# Fitting a minibinder to a helix-turn-helix regulator

This site poses a problem of mixed chemistry: leucine, valine, methionine and phenylalanine side chains lie among charged groups on a surface of helices and loops. A binder has to cover the nonpolar parts while accommodating their polar neighbours. The target is a helix-turn-helix transcriptional regulator from Atopobiaceae, possibly a single domain of it, and the binder is a 67-residue protein with three helices. All structures and binding outcomes here come from computer prediction, not measurement.

Target sequence: MLHAMQIIPDVARTHVCTQVEVDMRSMLKVRLFEADMSQKELAERVGVSKDTVWRWTTDEGVGSMTLRRAVEVSEVLGCDVDGQFGLFRR

Starting binder: SDEEIDKILLRIYLAAMSIFRKIRENGGKASEEDKKKLSEISEILSYFIKHHPGNEDLHLFFSLLSQ

Folding the sequences together gives this model.
């Protein structure tokens, strides 16, 4: 018996999503350092709380980031979303 | 919810970009494992398109891939 809440958790458990979750580690502190930008300044420019930015700097918390937020952060910092100079460890 | 979908879209984007880089590094040849992952990604995207066609991050996702 399926409904919307069950379907979305099922998608999150797919091989692709679980593989990314295991490999998803934050590079945000490094990109902040390279840009000479504080977590507070990033929070102000993106329009989120300092606690939200702090959460994104941790491996445990970076998974809360949405695609839109990742794009916004990368634009502010002058880096990429993905790849060698992205927000996540390769 | 839309927020959960948007988090899943980030994960799918990262997976897709990683696979495309591996294929490019392997002379354009996809392994059987990578083909399976791309098929899974396609199924997930088809589900989101059918059931959540107004999701703004879905449009962002395809815009980023077309680069």
């Amino acid at each position: 018996m399926l409904h919307a809440m069950q379907i979305i958790p099922d998608v999150a458990r797919t091989h692709v999503c679980t593989q990314v979750e295991v490999d998803m580690r934050s590079m945000l502190k490094v990109r902040l350092f390279e840009a000479d930008m504080s977590q507070k300044e990033l929070a102000e420019r993106v329009g989120v709380s300092k606690d939200t930015v702090w959460r994104w700097t941790t491996d445990e918390g970076v998974g809360s980031m949405t695609l839109r937020r990742a794009v916004e952060v990368s634009e502010v910092l002058g880096c990429d979303v993905d790849g060698q100079f992205g927000l996540f460890r390769r | 919810s839309d927020e959960e979908i948007d988090k899943i879209l980030l994960r799918i984007y990262l997976a897709a970009m990683s696979i495309f880089r591996k294929i490019r590094e392997n002379g354009g040849k996809a392994s059987e494992e990578d083909k399976k992952k791309l098929s899974e990604i396609s199924e997930i995207l088809s589900y989101f398109i059918k059931h959540h066609p107004g999701n703004e991050d879905l449009h962002l996702f395809f815009s980023l891939l077309s680069q």

Every mutation is made in the binder. Each variant is compared with the parent sequence, meaning the best design up to that point.

## Variant 1

What is the effect of aspartate in place of Arg21, in helix 1?

Result: Predicted binding is greatly reduced. Arg21 forms a salt bridge with target Asp82, whereas the aspartate pairs with target Arg90. The binder moves, and its Tyr13 loses target Leu67 and Val81. Repulsion from Asp82 may explain why the new pairing comes at such a cost.

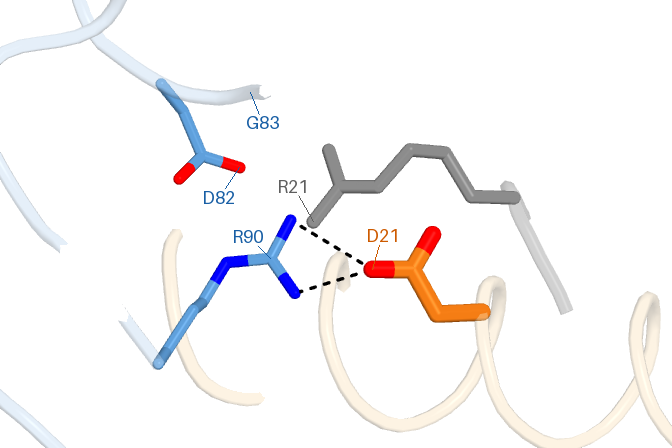
Aspartate (orange) in place of Arg21 (gray), with target Asp82, Gly83 and Arg90 (blue). In every panel, a dashed line is a polar contact in that particular model; a bond that most other predictions lack is treated as absent in the text.

## Variant 2

How does the design fare with tyrosine in place of Leu9, in helix 1?

Result: It is a much poorer predicted binder. Tyrosine, like leucine, rests against target Leu67, but binder Asp6 loses its backbone-to-backbone hydrogen bond with that residue, and binder Leu10 loses target Ala70. The larger ring probably keeps the helix from seating closely.

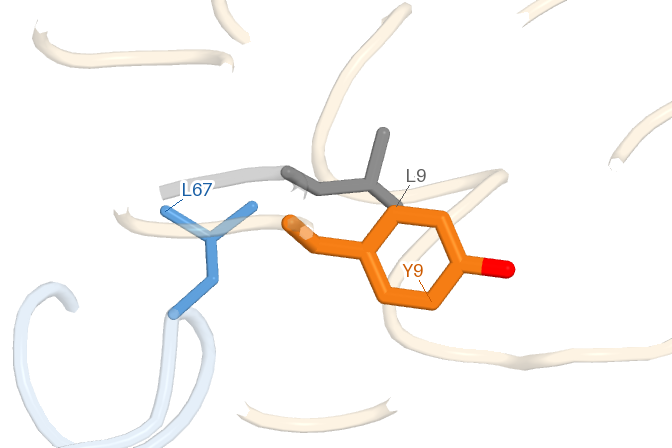
Tyrosine in place of Leu9, with target Leu67.

## Variant 3

What happens with valine in place of Arg21?

Result: Predicted binding is essentially unchanged. Valine gives up the salt bridge to target Asp82 and finds no lasting partner, while binder Ser18 gains a hydrogen bond to target Arg90. The bridge appears dispensable, suggesting that the trouble in variant 1 is the added negative charge.

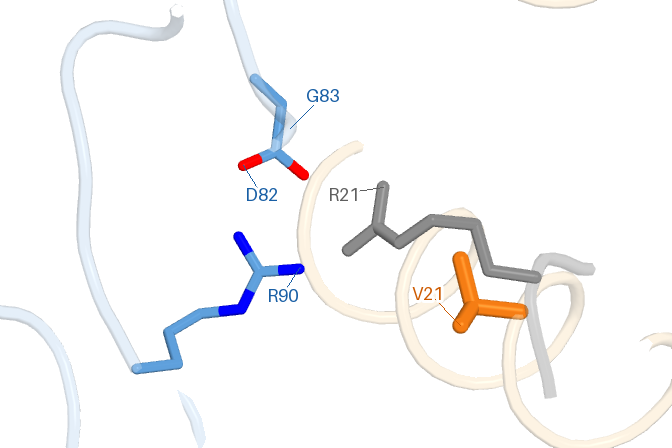
Valine in place of Arg21, with target Asp82, Gly83 and Arg90.

## Variant 4

Does asparagine in place of Glu3, early in helix 1, make a difference?

Result: The variant performs about as well as the parent sequence in silico. Glu3 only grazes target Thr66, and asparagine makes no persistent contact, so little seems to depend on this side chain. Elsewhere, binder Glu25 gains a salt bridge with target Arg90.

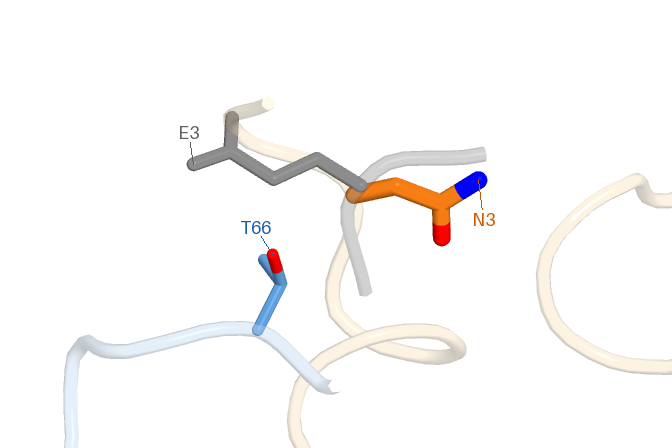
Asparagine in place of Glu3, with target Thr66.

## Variant 5

What follows from methionine in place of Lys37 in helix 2, with glutamate in place of Asp57 and histidine in place of Leu64 in helix 3?

Result: The variant underperforms badly in silico. Methionine newly reaches target Val16. Glutamate keeps aspartate's contact with target Arg68 and adds hydrogen bonds to Thr66 and the backbone of Leu67 and Arg68. However, histidine retains target Val71 without leucine's contact to Leu67, and binder Asp6 loses its backbone bond. Poorer nonpolar packing may outweigh the gains, though no mutation is tested alone.

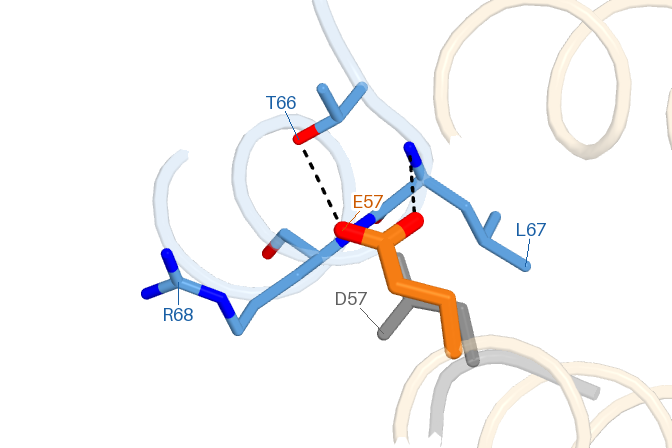
Glutamate in place of Asp57, with target Thr66, Leu67 and Arg68.

## Variant 6

How do isoleucine in place of Leu10 in helix 1, aspartate in place of Glu40 and serine in place of Ile44, both in helix 2, work together?

Result: Predicted binding falls sharply. Leu10 nestles among target Met65, Thr66, Leu67, Ala70 and Phe88, of which isoleucine keeps only Leu67 and Phe88. Aspartate loses glutamate's contact with target His15, and position 44 is unengaged before and after. The binder moves, and its Asp6 backbone bond breaks. Isoleucine's branch near the backbone may fit this pocket poorly, but the other mutations could contribute.

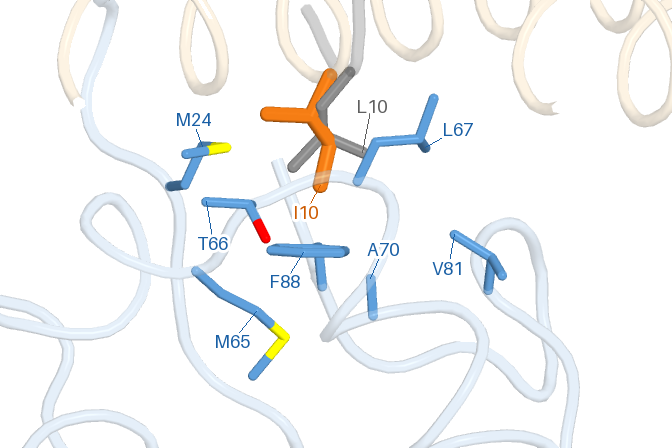
Isoleucine in place of Leu10, with target residues including Met65, Leu67, Ala70 and Phe88.

## Variant 7

What does glutamate in place of Ala15, in helix 1, do?

Result: This is a far poorer predicted binder. Alanine lies against target Val20. Glutamate instead touches target Gln19 and hydrogen-bonds to His15, and binder Leu10 loses target Ala70. A long, charged side chain probably suits this spot less than a small, nonpolar one.

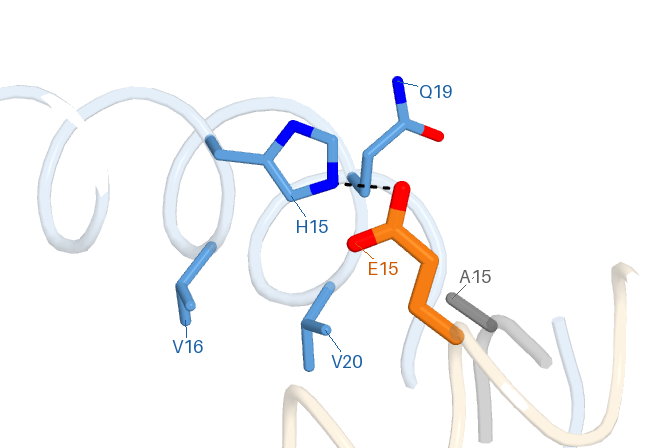
Glutamate in place of Ala15, with target His15, Val16, Gln19 and Val20.

## Variant 8

What comes of histidine in place of Arg21?

Result: Predicted binding stays about level. The salt bridge to target Asp82 disappears, and histidine just brushes target Arg90. The binder resettles, bringing its Tyr13 against Asp82. As with valine, a largely uncharged replacement seems acceptable.

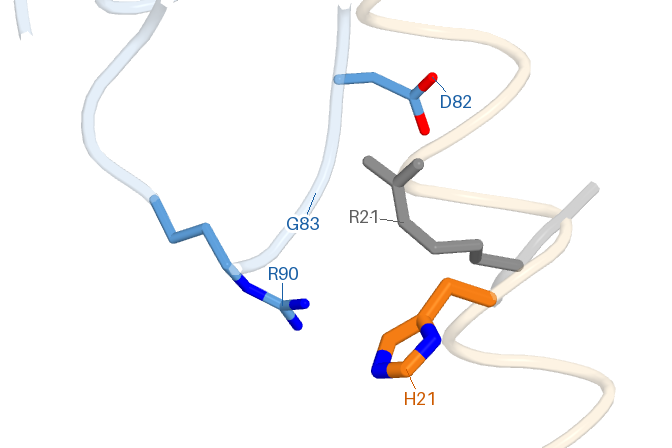
Histidine in place of Arg21, with target Asp82, Gly83 and Arg90.

## Variant 9

What is the effect of leucine in place of Phe48, in helix 2?

Result: Predicted binding is improved, and this variant becomes the parent sequence. Neither side chain has a lasting contact with the target, although binder Asp57 gains a hydrogen bond to the backbone of target Arg68. That bond also appears in variant 8 without benefit, so the cause may lie in how the binder's own helices fit together.

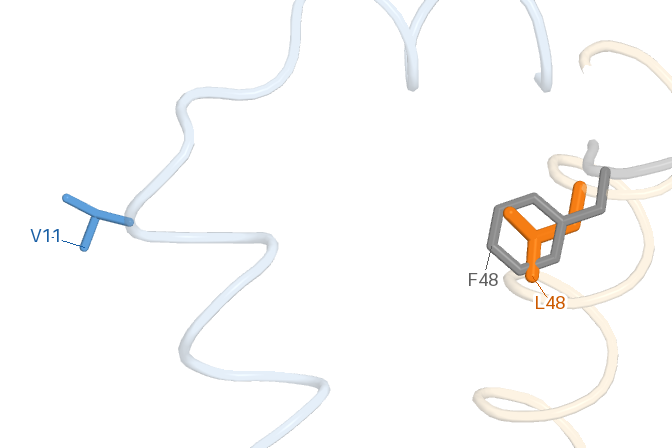
Leucine in place of Phe48, with target Val11.

## Variant 10

How does the design fare with tyrosine in place of Leu10, plus threonine in place of Tyr47 and glutamine in place of His51 in helix 2?

Result: It falls far short of the parent sequence in silico, and the binder cannot be placed reliably. In the parent sequence, Leu10 fills its pocket and also reaches target Met24, while Tyr47 and His51 hold no stable target contacts. Crowding by the tyrosine ring is a plausible cause, though it is not isolated.

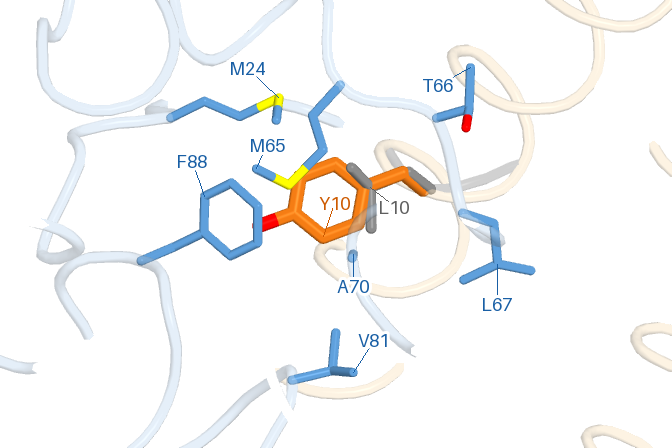
Tyrosine in place of Leu10, overlaid on the parent sequence's pose, with target residues including Met24, Leu67 and Phe88.

## Variant 11

What happens with glutamine in place of Glu40, phenylalanine in place of His52 in a loop, and phenylalanine in place of Leu58 in helix 3?

Result: The variant outperforms the parent sequence in silico and replaces it, so these mutations join Leu48. Glu40 only skims target Gln19, His52 and Leu58 are unengaged, and none of the replacements settles against the target. The binder repositions, and its Asp57 loses the bond to the target Arg68 backbone. The contacts explain neither the gain nor which mutation supplies it.

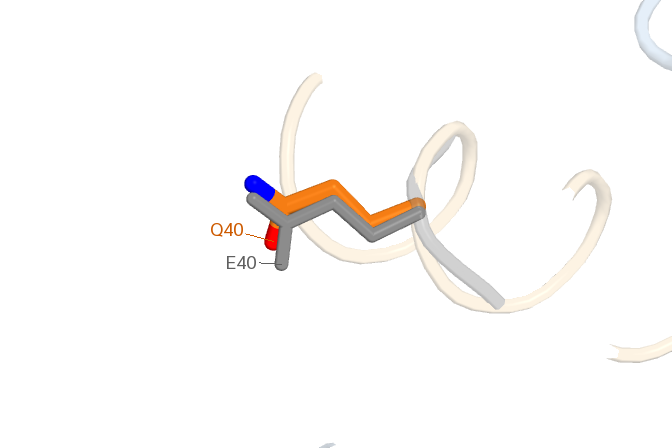
Glutamine in place of Glu40, with the earlier binder overlaid on the new pose and no target residue near enough to show.

## Variant 12

What does tryptophan in place of Leu9 do?

Result: Predicted binding is strongly reduced. Tryptophan still meets target Leu67, but the binder is displaced. Its Asp6 loses the backbone bond, and its Leu10 loses target Met24 and Ala70. Fresh contacts with target Ile8 and Val20 do not make up for this. As with tyrosine, the ring seems too bulky.

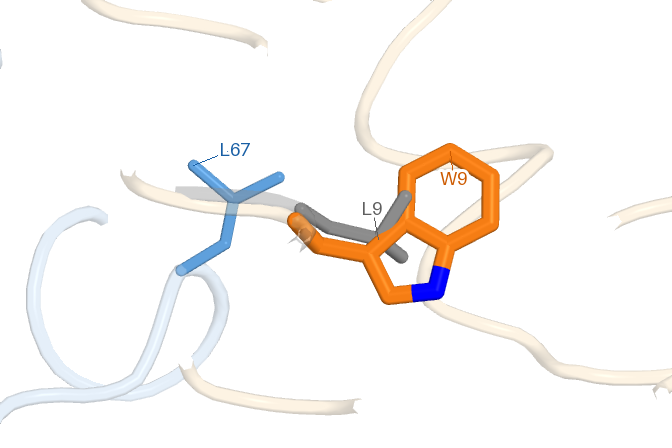
Tryptophan in place of Leu9, with target Leu67 and the earlier binder overlaid on the new pose.

## Variant 13

What follows from glutamine in place of Lys7, valine in place of Leu9 and arginine in place of Leu10, all in helix 1?

Result: The variant is a much poorer predicted binder, with no dependable placement on the target. In the parent sequence, Lys7 lies against target Ser64 and Thr66, Leu9 against Leu67, and Leu10 in the pocket. Burying a charge among those nonpolar groups would be costly, so arginine is a likely contributor, but the effects cannot be separated.

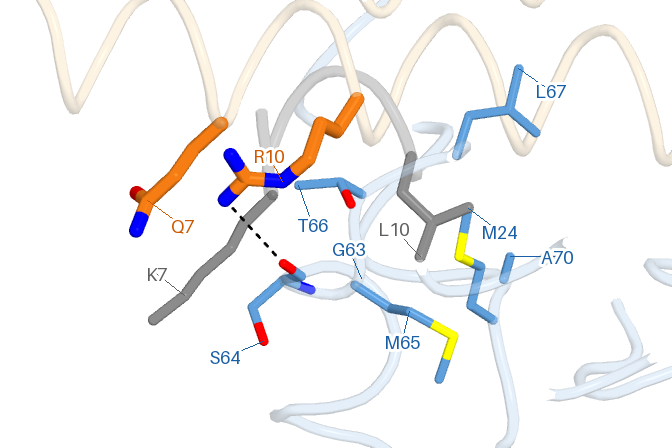
Arginine in place of Leu10 and glutamine in place of Lys7, with target residues including Met24, Ser64, Thr66 and Leu67.

## Variant 14

Does threonine in place of Ile44 make a difference?

Result: Predicted binding is about the same. In the parent sequence, Ile44 now touches target Cys17. With threonine the binder adjusts its position, and the side chain meets target Ala12 and His15, donating or accepting a hydrogen bond with the latter. The polar contact appears to be an even trade.

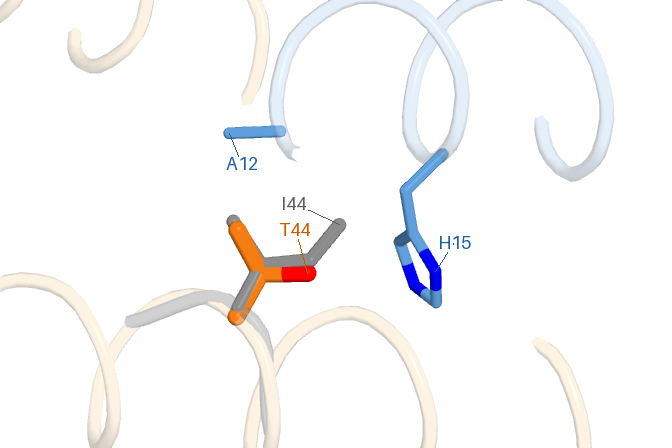
Threonine in place of Ile44, with target Ala12 and His15 and the earlier binder overlaid on the new pose.

## Variant 15

How do lysine in place of Met17 in helix 1, serine in place of Glu43 and threonine in place of Ile44 in helix 2 work together?

Result: The variant roughly matches the parent sequence in silico. Lysine keeps methionine's contact with target Asp82, while binder Arg21 loses its salt bridge there. Serine drops a glancing contact with target Val11, and threonine meets target Val16 instead of Cys17. These positions seem to allow some variation.

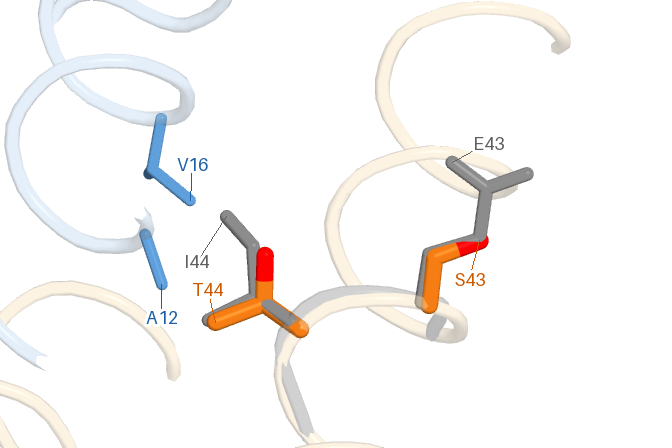
Threonine in place of Ile44 and serine in place of Glu43, with target Ala12 and Val16 and the earlier binder overlaid on the new pose.

## Variant 16

What comes of lysine in place of Met17, with arginine in place of Ile44 and tryptophan in place of Leu45 in helix 2?

Result: Predicted binding is reduced. Lysine has only a faint contact with target Asp82, arginine keeps isoleucine's contact with target Cys17, and position 45 remains unengaged. Since variant 15 tolerates the lysine, the bulky arginine or tryptophan is the likelier cause.

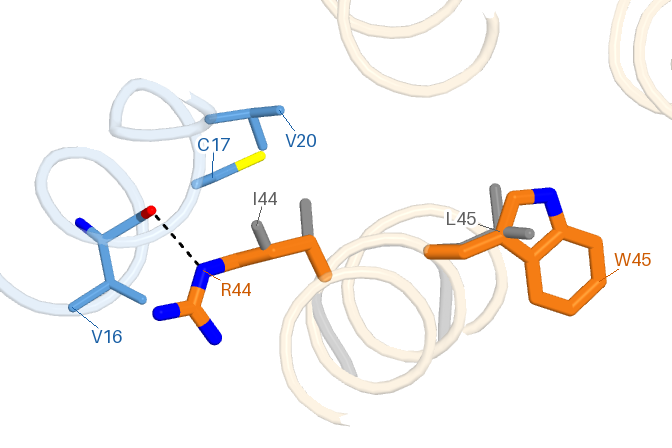
Arginine in place of Ile44 and tryptophan in place of Leu45, with target Val16, Cys17 and Val20 and the earlier binder overlaid on the new pose.

## The final design and what the target asks for

The best design is variant 11, a better predicted binder than the starting one, with a confidently modelled interface. It carries glutamine in place of Glu40, leucine in place of Phe48, phenylalanine in place of His52 and phenylalanine in place of Leu58.

Final binder: SDEEIDKILLRIYLAAMSIFRKIRENGGKASEEDKKKLSQISEILSYLIKHFPGNEDFHLFFSLLSQ

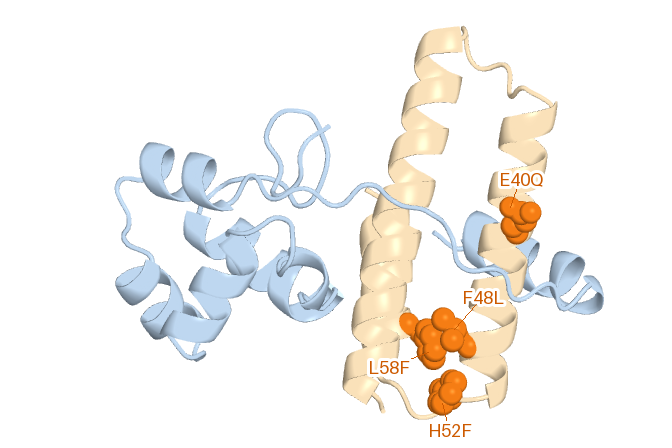
The final complex, with the target in pale blue, the binder in pale orange and the mutated side chains as orange spheres.

The predictions favor a close, nonpolar fit around target Leu67, supplied by binder Leu9, Leu10, Tyr13, Leu60, Phe61 and Leu64. Binder Leu14 extends this surface toward target Val22, Met24 and Phe88, and binder Asp57 pairs with target Arg68. They favor leucine at binder positions 9 and 10, although the evidence at 10 comes only from combined mutations. They also favor keeping the backbone hydrogen bond between binder Asp6 and target Leu67, since every variant that loses it underperforms badly.

Binder position 21 accepts arginine, valine or histidine, and position 44 accepts isoleucine or threonine. The modelled outcomes argue against large aromatic rings at binder position 9, aspartate at 21 and glutamate at 15, where the small alanine does better. Extra polar contacts do not ensure better predicted binding. The gains come from mutations that make no lasting contact with the target and leave the nonpolar centre of the interface intact.